The starting design was a 63-residue minibinder that laid two helices across a face of a 3D domain-containing protein from Bacillales, a site made of strands and neighbouring loops. All structures and effects on binding described here came from calculation, not experiment.

Target sequence: MWASFEITAYTAGKESTGKEPGDPGYGITASGKPVRPNHTIAVDWAVIPAGSIVKIEGLEPYYVVEDVGSDIKGNRIDIYMPELGDALQFGRQKRRVWIMKH

Starting binder: NRNSREAEAIRRRIEELRRRFFALFARYSSGRESGESERRIIAEMDRTFDEIVRLYVELARRQ

In silico complex, binder last:
Amino acid sequence: MWASFEITAYTAGKESTGKEPGDPGYGITASGKPVRPNHTIAVDWAVIPAGSIVKIEGLEPYYVVEDVGSDIKGNRIDIYMPELGDALQFGRQKRRVWIMKH
Amino acid sequence: NRNSREAEAIRRRIEELRRRFFALFARYSSGRESGESERRIIAEMDRTFDEIVRLYVELARRQ
């Protein structure tokens, strides 16, 4: 079913994660996989299981749940974006989401 | 009863389509597809997704 989520964006850099290139775990998701631009999302895994595919209305065709974040709880999705400028321009949006649970 | 069997058939069809969708997504997300081939996979994912949604709506109407 379609549900309403708050959507934000994050980068792999220290502004989002506190890590820099070369640091242990830089660019690696909670699933142990590397982040992939505009496909990797961080969510609350109690709400959306890891490995689920998510369609966000009006955005890229499909996203995959691979990551978590300490502040990403409830009906909240954080989209990985490689460029800080794009993440800032995306901002904070409310969109309908369909969850294809794995 | 008839409604129960129809709902079960819909559930089986949904499961088949979900397997197809995840396989398409694996190809899409691999990075090995580009250009027209990538567009075709996305189109097939969209068709599969839309059918899954329609079947979920149909299933809900029967329960």
């Amino acid at each position: 079913m379609w549900a309403s989520f708050e959507i934000t964006a994050y980068t792999a850099g220290k502004e989002s994660t506190g890590k820099e290139p070369g640091d242990p775990g830089y660019g690696i998701t909670a699933s142990g996989k590397p982040v992939r631009p505009n496909h990797t999302i961080a969510v609350d895994w109690a709400v959306i299981p890891a490995g689920s595919i998510v369609k966000i209305e009006g955005l890229e065709p499909y996203y995959v749940v691979e990551d978590v974040g300490s502040d990403i709880k409830g009906n909240r999705i954080d989209i990985y974006m490689p460029e800080l400028g794009d993440a800032l321009q995306f901002g904070r949006q409310k969109r309908r989401v369909w969850i294809m649970k794995h | 009863n008839r409604n129960s069997r129809e709902a079960e058939a819909i559930r089986r069809r949904i499961e088949e389509l979900r397997r197809r969708f995840f396989a398409l997504f694996a190809r899409y997300s691999s990075g090995r597809e580009s250009g027209e081939s990538e567009r075709r996979i996305i189109a097939e994912m969209d068709r599969t997704f839309d059918e899954i949604v329609r079947l979920y709506v149909e299933l809900a109407r029967r329960q």

From the binder's first helix, F21, F22 and F25 covered a hydrophobic patch formed by the target's I53, Y62, V64 and M100, with polar contacts from R18, Y28 and S29 on either side. The second helix ran from the target's P61 and Y62 to its W98. Each variant was compared with the parent, the best design up to that point. Mutated positions always belong to the binder.

## Variant 1

The first mutation was D to M at position 46, where the aspartate in the second helix hydrogen-bonded to the target's Y62. Predicted affinity fell. Methionine only grazed Y62, and the loss of the hydrogen bond probably contributed. The binder's Y28 and I42 also lost touch with the target's H39 and P61, respectively.

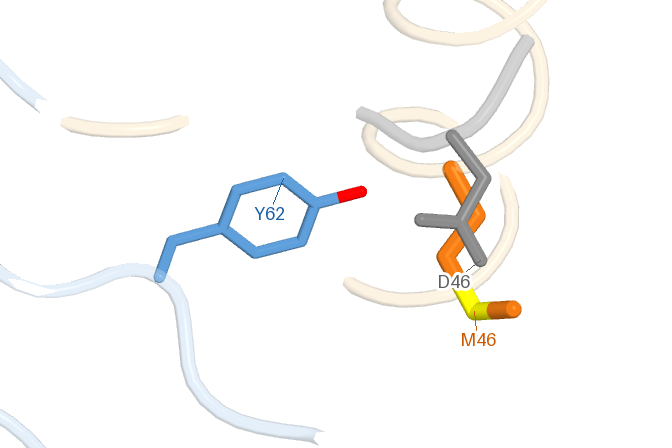
D to M at position 46 beside Y62, with the old side chain gray, the new one orange and the target's residues blue. In every panel, a dashed line is a polar contact in that particular model; a bond that most other predictions lack is treated as absent in the text.

## Variant 2

F to T at position 21 replaced a ring that rested against the target's I53, Y62 and M100. The calculation strongly disfavored it and could not place the binder reliably. Threonine is likely too short and polar to cover this patch.

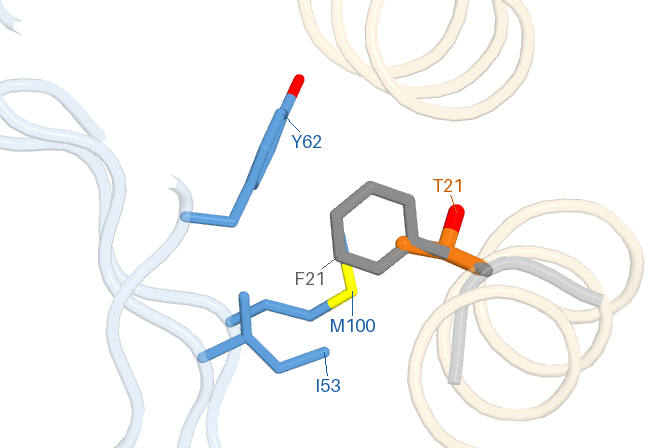
F to T at position 21, with the target's I53, Y62 and M100.

## Variant 3

The binder's F49 sat among the target's W2, K55, Y62, W98 and M100. With F to Y at position 49, predicted affinity dropped sharply. Tyrosine kept W2, K55 and W98 but lost Y62 and M100, and the binder's Y28 and I42 contacts disappeared. The added hydroxyl may have kept the ring from seating in this largely nonpolar site.

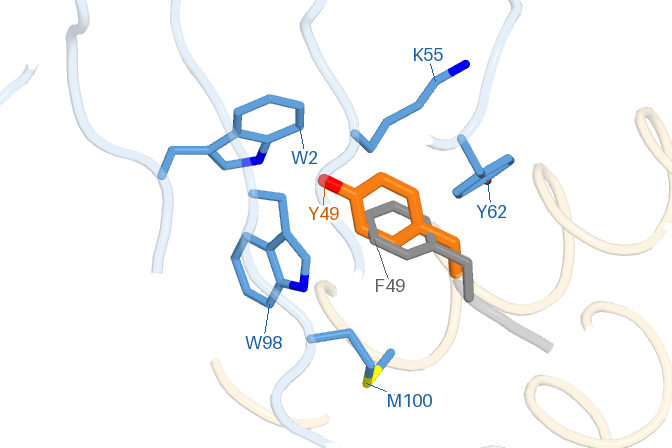
F to Y at position 49 among the target's W2, K55, Y62, W98 and M100.

## Variant 4

F to V at position 21 was paired with D to V at position 46, replacing both the ring over the target's I53, Y62 and M100 and the hydrogen bond to Y62. Predicted affinity decreased greatly, and no dependable binding mode emerged. Valine is short, cannot form side-chain hydrogen bonds and is a modest helix former, so either mutation could have been responsible.

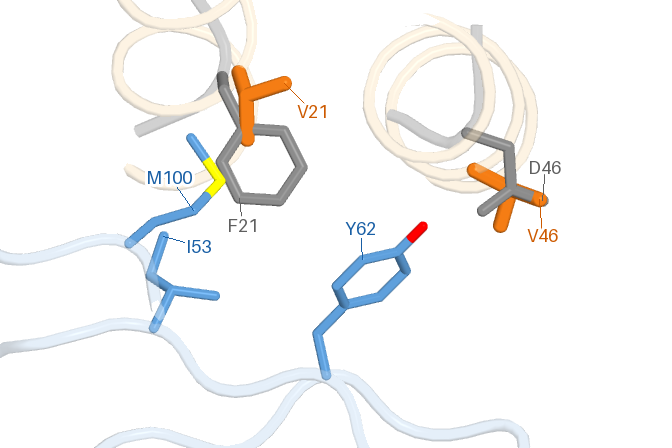
F to V at position 21 and D to V at position 46, near the target's I53, Y62 and M100.

## Variant 5

F to I at position 49 put a branched aliphatic side chain where the ring had met the target's W2, K55, Y62, W98 and M100. The calculation heavily disfavored it, leaving the binder's placement uncertain. Together with the tyrosine result, this suggested that the site needed phenylalanine's shape as well as its nonpolar character.

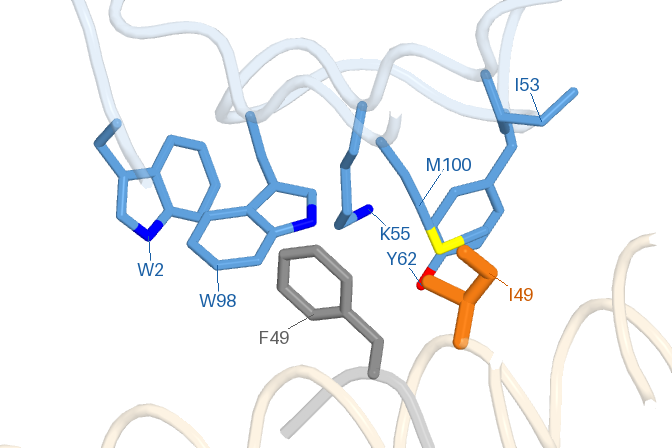
F to I at position 49, with the target's W2, I53, K55, Y62, W98 and M100.

## Variant 6

F to W at position 21 enlarged the ring lying against the target's I53, Y62 and M100. Predicted affinity was essentially unchanged, and the parent was retained. Tryptophan reached the same residues, although the binder's Y28 and I42 contacts were lost. There appeared to be room for extra bulk, but no net benefit from it.

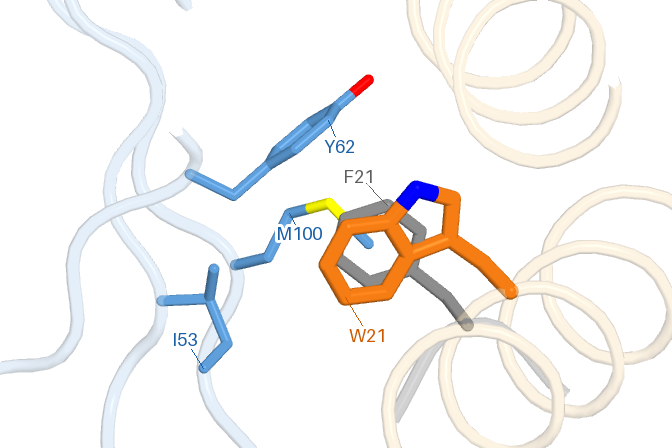
F to W at position 21 against the target's I53, Y62 and M100.

## Variant 7

D to W at position 46 exchanged the hydrogen-bond partner of the target's Y62 for a large aromatic group. Predicted affinity fell steeply, with no well-defined complex. Like methionine, tryptophan lacks the carboxylate, and its bulk may also have crowded the interface.

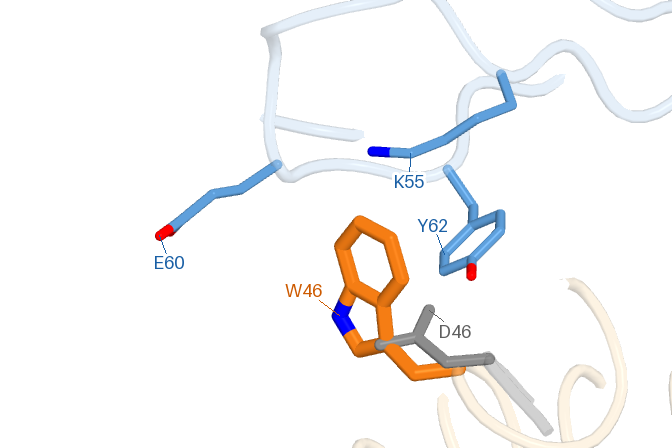
D to W at position 46, near the target's K55, E60 and Y62.

## Variant 8

In the first helix, R18 donated a hydrogen bond to the backbone of the target's K101. R to Y at position 18 was strongly disfavored by the calculation, which found no reliable placement. A stiff ring might fit poorly where a flexible chain had reached the loop, but there were no dependable contacts to support that explanation.

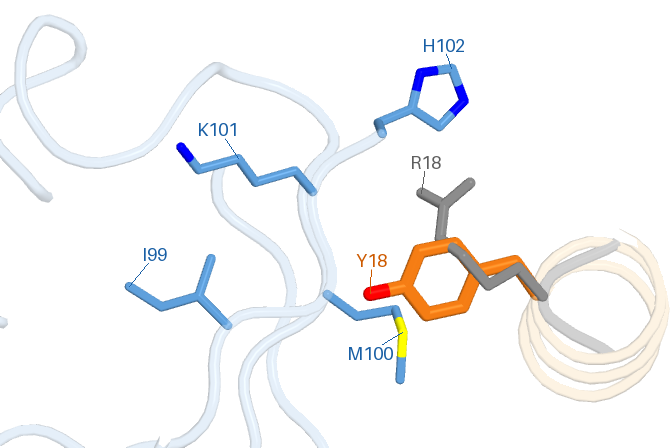
R to Y at position 18, overlaid on the parent's pose, with the target's I99, M100, K101 and H102.

## Variant 9

F to N at position 22 came with Y to L at position 56. F22 had touched the target's I53, M100 and H102, while Y56 leaned on W98. Predicted affinity decreased sharply, and the binding mode was unresolved. Putting a small amide on the hydrophobic patch was a plausible cause, though neither mutation was tested alone.

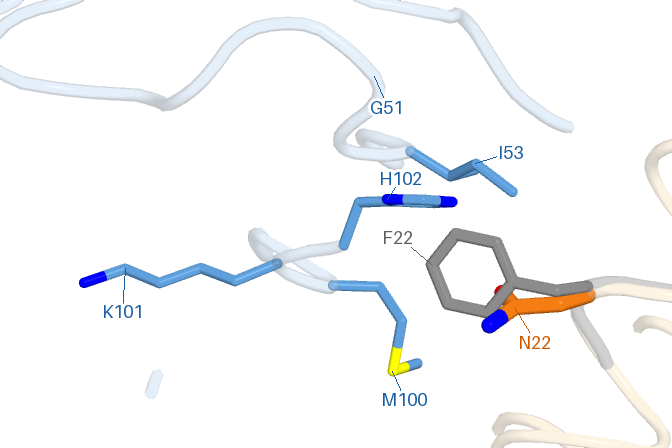
F to N at position 22, overlaid on the parent's pose, with the target's G51, I53, M100, K101 and H102.

## Variant 10

R to Y at position 18 returned, now with F to I at position 25. R18 had bonded to the target's K101 backbone, and F25 had covered I53, Y62 and V64. Predicted affinity stayed about level, so the parent remained. Y18 lay against M100, and I25 kept I53 and Y62 but not V64. The binder's Y28 and I42 contacts were again absent. The contacts did not explain why isoleucine offset the large penalty of Y18 alone, but the cost of that tyrosine evidently depended on context.

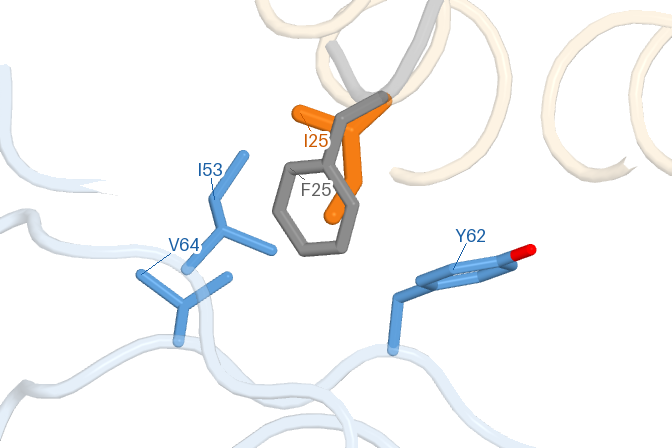
F to I at position 25, with the target's I53, Y62 and V64.

## Variant 11

Y to I at position 28 and Y to T at position 56 replaced tyrosines at opposite ends of the interface. Y28 had rested on and hydrogen-bonded to the target's H39, and Y56 had touched W98. The pair was heavily disfavored by the calculation and gave no trustworthy complex. Other variants had lost the H39 contact without a net penalty, so poorer helix stability from the β-branched residues was another possible cause.

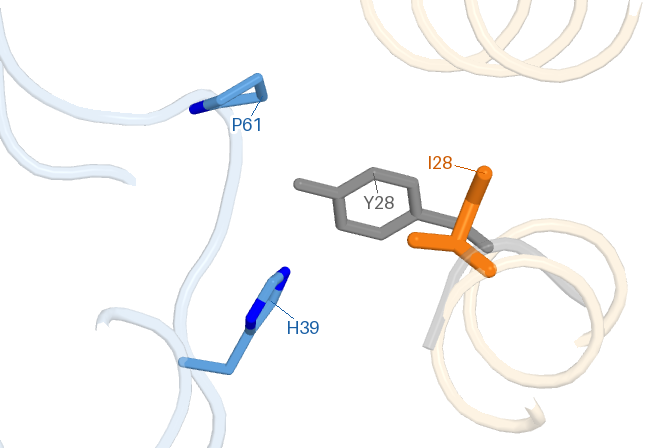
Y to I at position 28, overlaid on the parent's pose, with the target's H39 and P61.

## Variant 12

F to M at position 21 changed the residue over the target's I53, Y62 and M100, while Y to F at position 56 removed a hydroxyl from the ring against W98. Predicted affinity rose, and both mutations passed into the new parent. M21 touched Y62 and M100, F56 stayed on W98, and the binder's M45 gained a backbone hydrogen bond with Y62. The Y28 and I42 contacts were lost. A long, flexible methionine may have let the helices settle differently, but neither mutation could be credited alone.

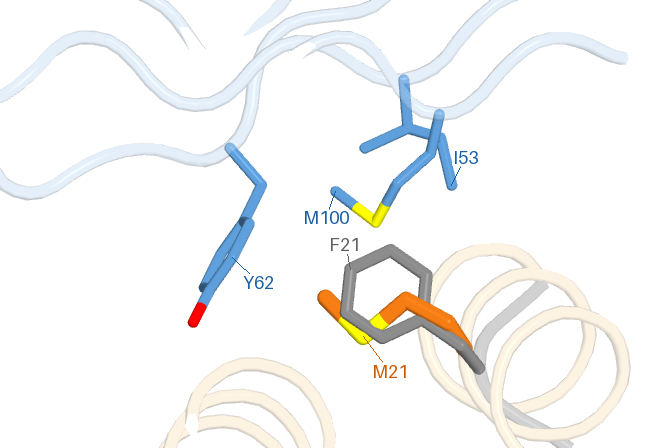
F to M at position 21, with the target's I53, Y62 and M100.

## Variant 13

R to I at position 18 was combined with I to K at position 42. R18 had bonded to the target's K101 backbone, whereas I42 had no persistent target contact in this parent. Predicted affinity increased, and both mutations were carried forward. I18 merely brushed K101, but K42 formed a salt bridge with E60 and lay along Y62. Lysine suits such a spot, offering a nonpolar stem to the ring and a positive tip to the acid. That was the likelier source of the gain, though it was not isolated.

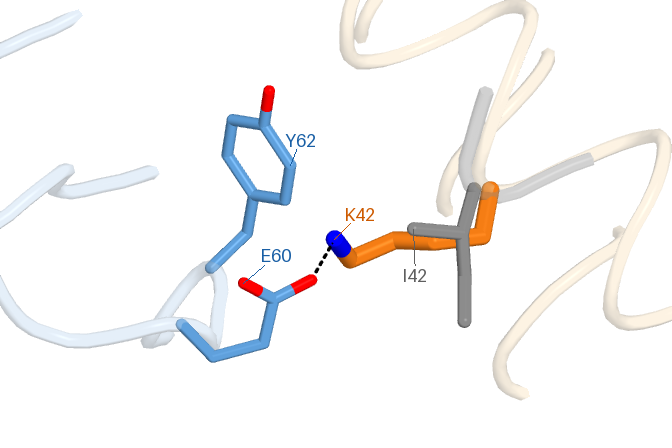
I to K at position 42, beside the target's E60 and Y62.

## Variant 14

K to I at position 42 restored the original residue in place of the lysine contacting the target's E60 and Y62. It came with V to Y at position 53, where valine touched W98. Predicted affinity fell a long way, and the binder could not be placed with confidence. Losing the salt bridge probably hurt, but earlier parents had tolerated I42, so crowding by the tyrosine may also have mattered.

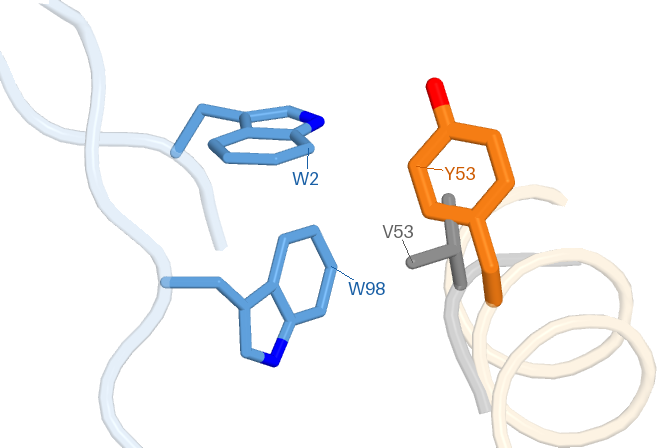
V to Y at position 53, overlaid on the parent's pose, with the target's W2 and W98.

## Variant 15

S to E at position 29 accompanied K to M at position 42. S29 had made a backbone hydrogen bond with the target's R36, and K42 had paired with E60 while touching Y62. The calculation strongly disfavored the combination. E29 hydrogen-bonded to H39 but sat close to the target's negatively charged E66, and M42 kept only the Y62 contact. Charge repulsion and the missing salt bridge could both have contributed.

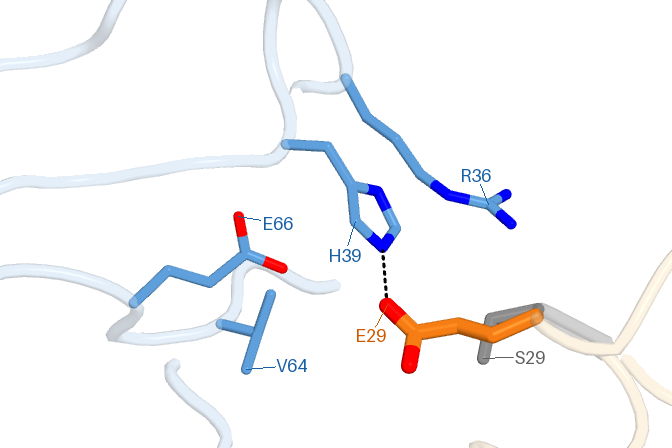
S to E at position 29, with the target's R36, H39, V64 and E66.

## Variant 16

F to S at position 56 replaced the ring against the target's W98 with a small polar side chain. Predicted affinity rose, and the mutation was kept. Serine still touched W98, so an aromatic partner was unnecessary here. Less bulk at the edge may have eased the fit, although the contacts did not reveal why.

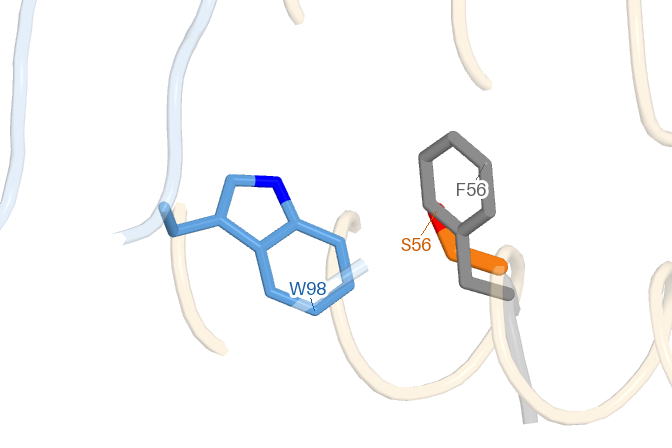
F to S at position 56, beside the target's W98.

## The resulting design

Variant 16 was the best overall, with a confidently modelled interface and a predicted affinity far above that of the start. It differed from the starting binder by I18, M21, K42 and S56.

Final binder: NRNSREAEAIRRRIEELIRRMFALFARYSSGRESGESERRIKAEMDRTFDEIVRLSVELARRQ

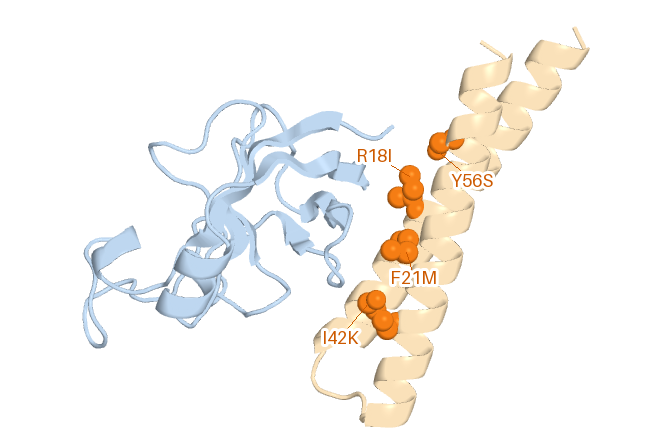
The final complex, with the target pale blue, the binder pale orange and the side chains that differ from the start as orange spheres.

## What the predictions favored

The predictions favored broad nonpolar coverage of the target's I53, Y62 and M100, supplied by the binder's M21, F22 and F25. Position 21 accepted a long or aromatic side chain, while variants with threonine or valine there fared badly. Position 49, nestled among the target's W2, K55, Y62, W98 and M100, preferred phenylalanine to both tyrosine and isoleucine. Near W98, the best design used modest side chains, I52, V53 and S56, with serine favored over phenylalanine at position 56.

Around that core, the calculations preferred aspartate at position 46 to hydrogen-bond with the target's Y62, and designs with lysine at position 42 to pair with E60. The starting contacts of the binder's R18 and Y28 were dispensable, though not every replacement was tolerated. The predictions argued against hydrophobic substitutes at position 46 and, less certainly because they came in paired mutations, against a small polar residue at 22, a bulky ring at 53 and an acid at 29 near the target's E66.